# Substitutions in a minibinder against 3-dehydroquinate dehydratase

An exposed strand edge beside a partly hydrophobic helical surface poses a mixed chemical problem: a binder has to satisfy backbone hydrogen bonds, cover nonpolar side chains and accommodate the charges around them. Here that site belonged to a bacterial 3-dehydroquinate dehydratase, and the binder was a 67-residue miniprotein. All structures and binding effects were computed, and none of the designs was made or measured.

Target sequence: MQETTRPRTEEAESAESIVAEVQRIVQTDPRPESVAESELKVLLVNGPNLNLLGTRQPDIYGSTTLRDIEEKVTKRARELEVDVRCFQSNHEGAIVDFLQKEGPTASGIIINPGALTHYSYTLRDALEAIDKPTIEVHITNIHARELFRRRTITGDAADAVIAGLGWHGYLIALEALFAIPITRRRKQ

Starting binder: MKFDEAEFTINLGKDSRFTIDFSQDDDGDIEADIYIEFDDDDEDDEELAEEYVEIILKLFKKILKED

In the starting model, the binder's first strand paired with target residues D159, V161 and A163, while its helix lay across target I172, E175, A176 and I180. Each step was made on, and compared with, the parent, meaning the best design up to that point.

## Step 1: L12S and L59V

L12S with L59V left predicted binding about the same. Binder loop position 12 only grazed the target with either side chain. In the helix, valine kept target E175 but exchanged A176 for I172. The pose shifted, with contacts gained and lost elsewhere, and the parent was retained.

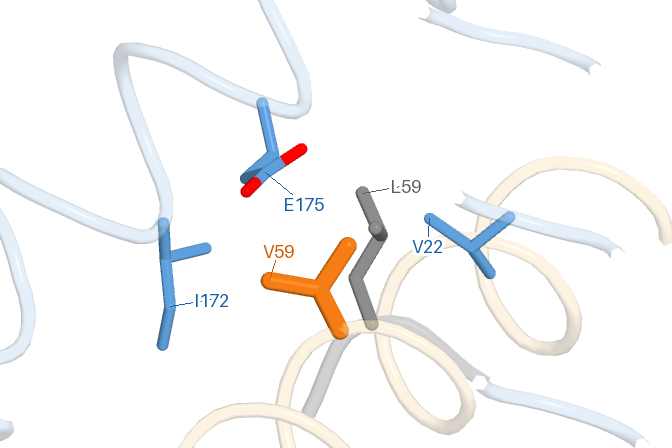
L59V near target V22, I172 and E175, with the old binder overlaid on the new pose; the old side chain is gray, the new one orange and target residues blue. Throughout, dashed lines are the polar contacts of just the one model drawn; the description keeps to bonds found in a majority of the models.

## Step 2: F8M and L59V

Pairing F8M with L59V also made little predicted difference. In the binder's first strand, F8 had packed against target I162 and I172, whereas methionine reached only I162. V59 again picked up I172, possibly compensating. Neither substitution was kept.

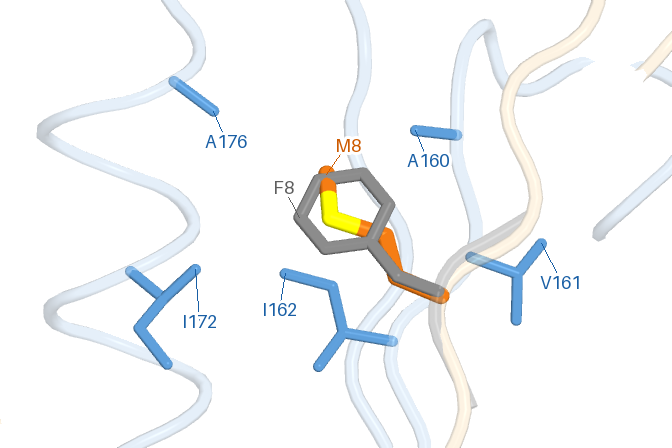
F8M among target A160, I162, I172 and A176.

## Step 3: N11T

With N11T, the modelled interface was no better or worse. The asparagine had hydrogen-bonded to the backbone of target G155 and A158. Threonine lost those bonds but preserved main-chain pairing with D159, suggesting that the asparagine side chain contributed little. The parent stood.

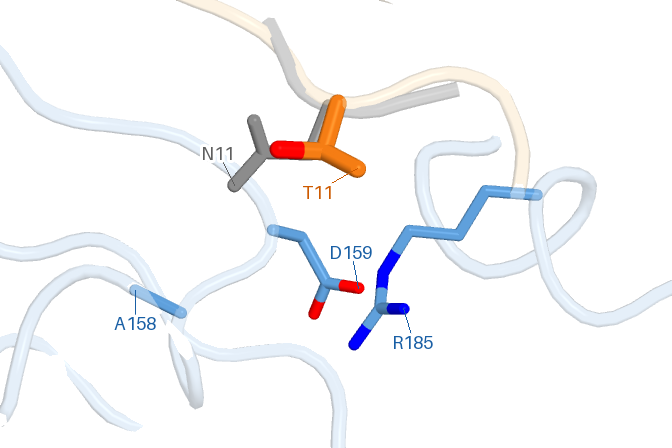
N11T beside target A158 and D159, with the old binder overlaid on the new pose.

## Step 4: I55Y and F60G

The I55Y and F60G variant was predicted to bind worse and was discarded. In the parent's helix, I55 covered target A179 and I180, and F60 covered L165 and I172. The variant had no reliable docked structure. Tyrosine may have been too bulky, or glycine may have left a cavity and loosened the helix; their effects could not be separated.

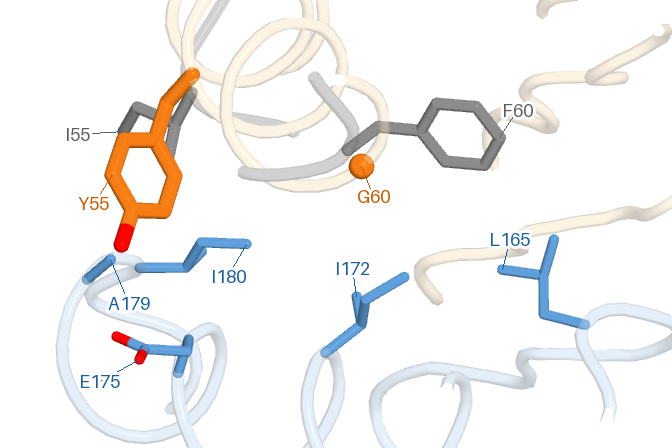
I55Y and F60G overlaid on the parent's pose, near target L165, I172, A179 and I180.

## Step 5: R17K

R17K was expected neither to help nor to hurt. The arginine, on the binder's second strand, had sat close to the like charge of target R151. Lysine made no persistent contact, and binder E7 lost its hydrogen bond to target H143. Any relief of repulsion brought no net benefit, so R17 remained.

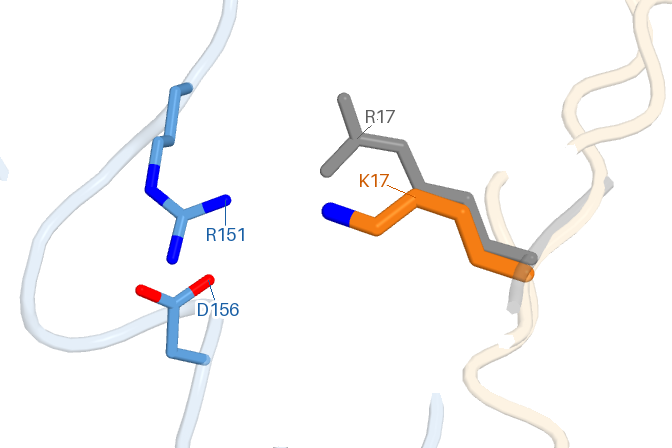
R17K near target R151 and D156.

## Step 6: T9I and K62N

Predicted binding was essentially unchanged by T9I with K62N. Binder position 9 kept its main-chain bond to target V161, which requires no particular side chain. In the helix, asparagine gave up both a salt bridge to target E175 and an unfavorable approach to R76, effects that may have cancelled. The pair was not adopted.

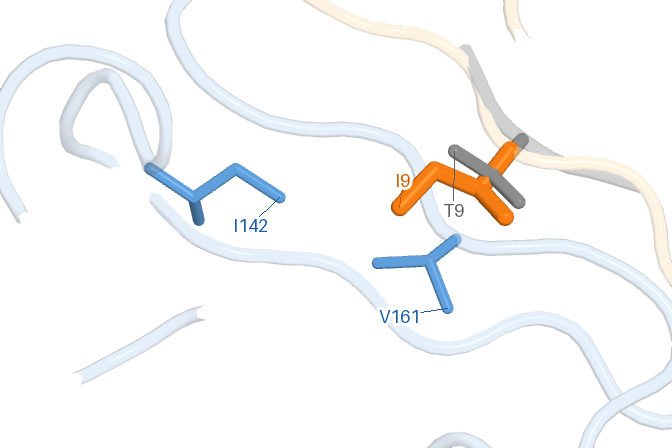
T9I beside target I142 and V161, with the old binder overlaid on the new pose.

## Step 7: L59I

L59I improved the modelled interface. Leucine had packed against target E175 and A176, and isoleucine added I172 while keeping both. Valine, in the earlier paired substitutions, had reached I172 but given up A176. Isoleucine shares valine's branching near the backbone and has one more carbon, which plausibly let it span the patch. This variant became the parent.

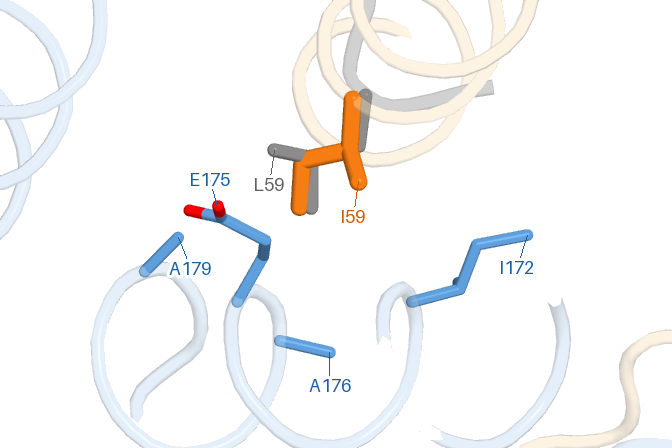
L59I against target I172, E175, A176 and A179, with the old binder overlaid on the new pose.

## Step 8: I56E

Predicted binding was far weaker with I56E. The binder's helical isoleucine had rested on target I180, and the variant could not be placed on the target with confidence. A carboxylate in this nonpolar setting would probably shed water without finding a charged partner, and might also disturb the binder's fold. I56 was retained.

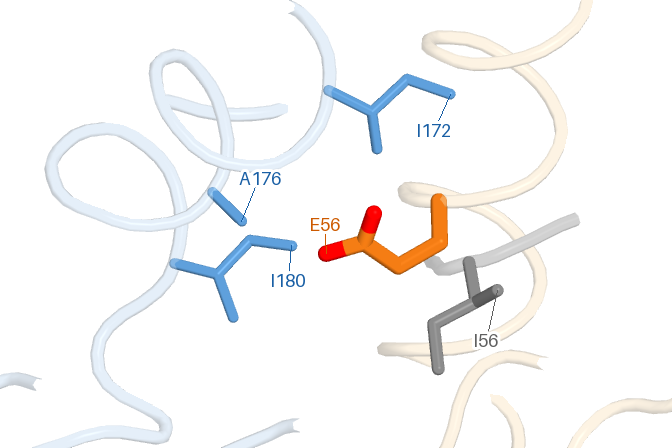
I56E near target I172, A176 and I180.

## Step 9: E7S and N11K

E7S together with N11K was predicted to bind better. Serine lost the glutamate's hydrogen bond and packing with target H143 but maintained strand pairing with A163. Lysine preserved the asparagine's bonds and added packing and a backbone hydrogen bond at target D156. Its long, positively charged side chain plausibly suited this acidic loop and its carbonyls.

The pose also shifted, bringing binder D21 into a salt bridge with target R150. Neither substitution could be credited alone, and both were carried forward.

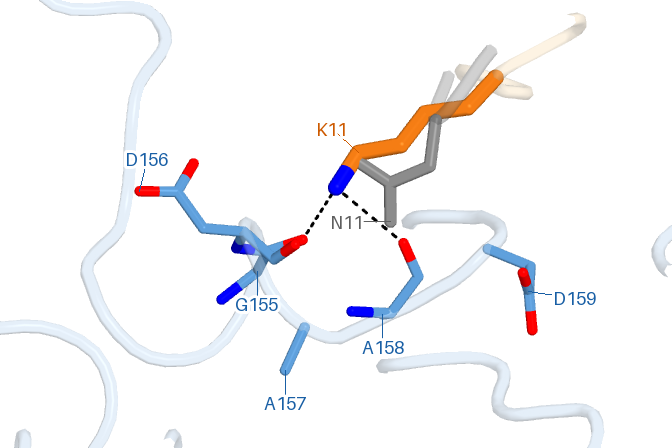
N11K beside the target segment from G155 to D159.

## Step 10: D45E

D45E had no appreciable effect on predicted binding. The aspartate in the binder's helix had formed a salt bridge with target R185, which the longer glutamate did not maintain. The D21 bridge to target R150 also disappeared as the pose moved, suggesting that neither ion pair was essential. The parent was kept.

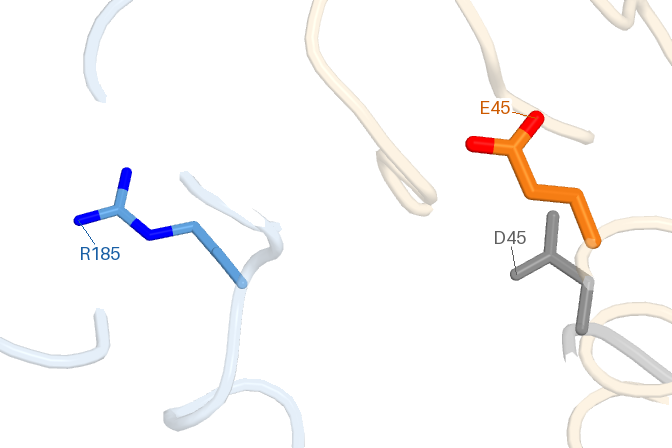
D45E near target R185.

## Step 11: A32L

The A32L variant was predicted to bind about as well as the parent. On the binder's third strand, neither side chain made lasting contact with the target, so the added bulk covered no target surface. A shift in pose separated binder F8 from target A176 and K11 from G155, at no evident cost. A32 stayed.

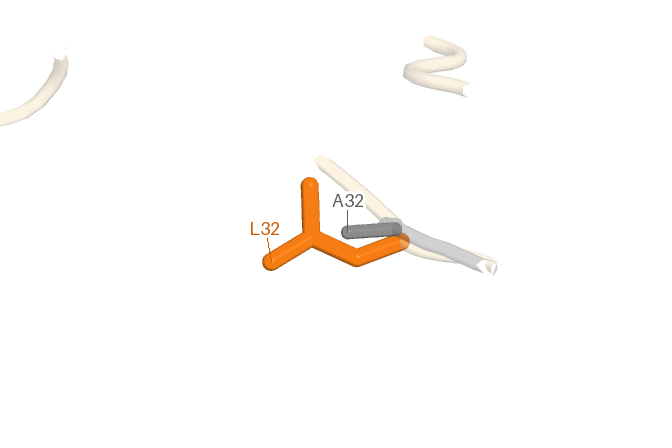
A32L, with the old binder overlaid on the new pose and no target residue close enough to be drawn.

## Step 12: L48A

After L48A, the modelled interface was about as good as before. In this parent the helical leucine only brushed target R184 and R185, so shortening it to alanine, which lost that contact, apparently sacrificed little. The substitution was not carried forward.

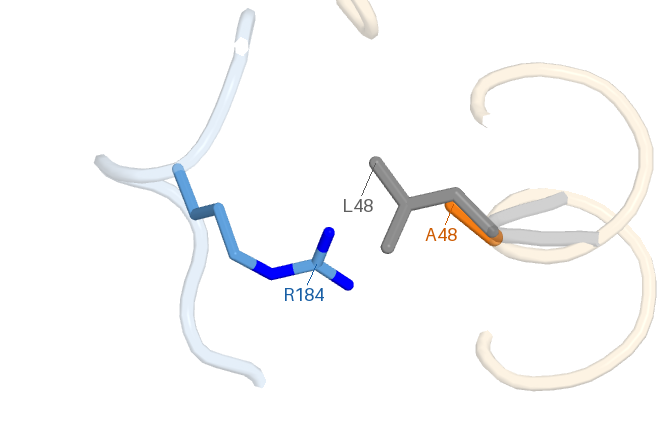
L48A near target R184, with the old binder overlaid on the new pose.

## Step 13: D21P

D21P was expected to hurt binding and was rejected. Proline removed the salt bridge to target R150, although its loss in step 10 had been tolerated. Because proline lacks a backbone NH, distortion of the binder's second strand was a likelier cause. In the shifted pose, binder K11 lost its bond to target G155 and its packing on D156, while F8 gained contact with target A160 and Y35 with target F148.

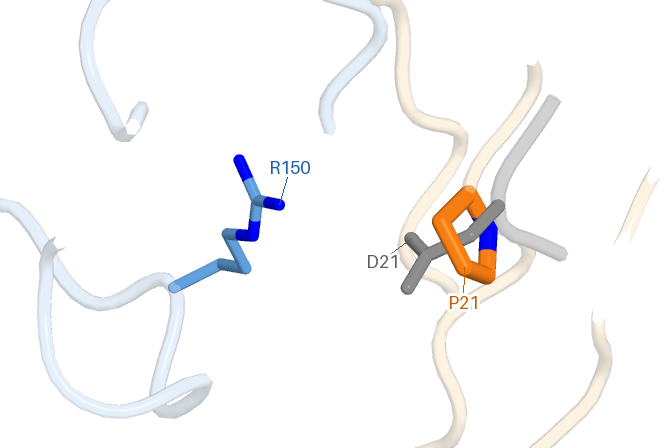
D21P near target R150.

## Step 14: E31Q

Predicted binding held steady with E31Q. Neither glutamate nor glutamine at this position in the binder's third strand engaged the target consistently. The D21 bridge to target R150 was again lost without an apparent penalty, and the parent was unchanged.

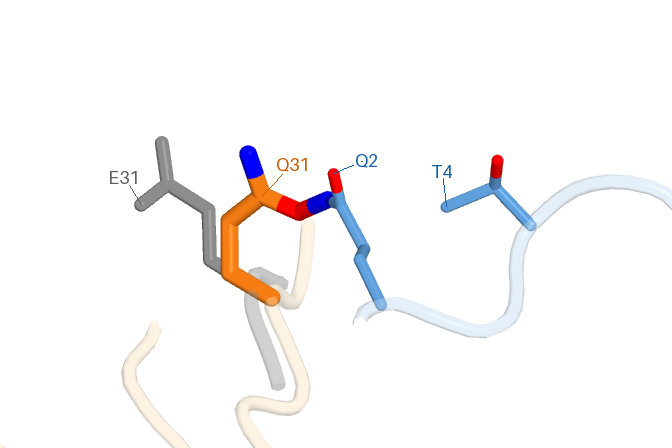
E31Q near target Q2 and T4, with the old binder overlaid on the new pose.

## Step 15: E37D and Y52R

The modelled interface deteriorated with E37D and Y52R. Binder strand position 37 had no stable target contact before or after. In the helix, Y52 had packed on target I180 and P181; arginine kept I180 and the hydrogen bond to the P181 backbone but lost the packing on proline. The pose moved, and binder K11 lost its bonds to target G155 and A158. Loss of the aromatic ring was a plausible cause, though not an isolated one, and both substitutions were dropped.

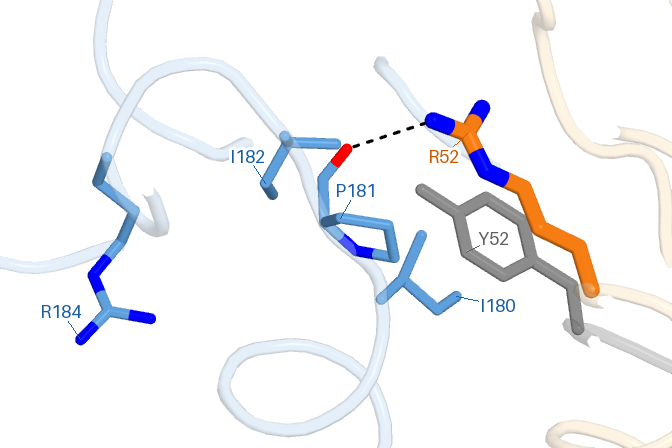
Y52R near target I180, P181, I182 and R184.

## Step 16: I10L

I10L gave stronger predicted binding and was adopted. In the binder's first strand, isoleucine had made only glancing contact with target D159, A160 and I180. Leucine packed against A160, I180 and I182, probably because branching farther from the backbone placed its methyl groups deeper in this patch. That apparently outweighed the loss of K11 packing on target D156, I59 packing on target A176 and the D21 salt bridge.

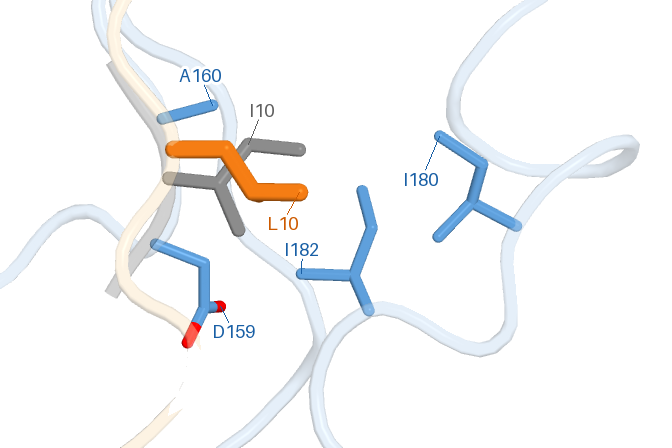
I10L among target D159, A160, I180 and I182.

## The resulting design

The best design carried E7S, I10L, N11K and L59I. It had a confidently modelled interface and was predicted to bind far better than the starting binder.

Final binder: MKFDEASFTLKLGKDSRFTIDFSQDDDGDIEADIYIEFDDDDEDDEELAEEYVEIILKIFKKILKED

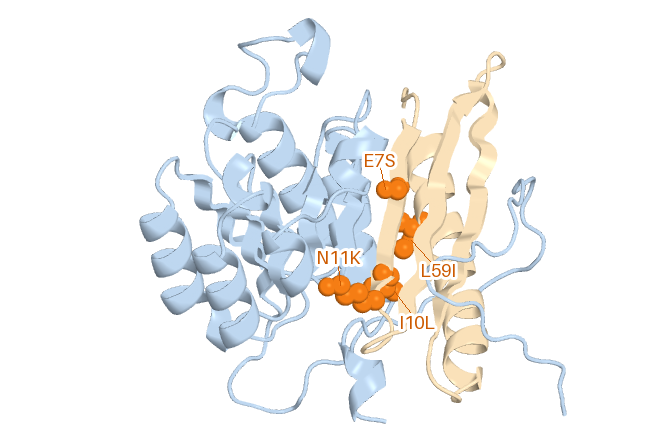
The final complex, with the target in pale blue, the binder in pale orange and side chains that differ from the start as orange spheres.

## What the predictions favor at this site

The predictions favored a binder strand whose backbone, at positions 7, 9 and 11, paired with target A163, V161 and D159. Between these, F8 and L10 supplied nonpolar packing, with leucine preferred to isoleucine near target A160, I180 and I182. Lysine at 11, accompanied by serine at 7, suited the backbone of the target's G155–A158 segment.

The binder helix called for a hydrophobic face: Y52 on target I180 and P181, I55 and I56 on I180, I59 on I172 and E175, F60 on L165, and I63 on H168, L171 and I172. Shape mattered, since isoleucine was preferred at 59 and leucine at 10. Peripheral salt bridges appeared dispensable, and substitutions at noncontacting positions 31 and 32 offered nothing.

The models argued most strongly against a negative charge at 56. They also disfavored proline at 21, and the paired substitutions that removed an aromatic ring at 52 or 60.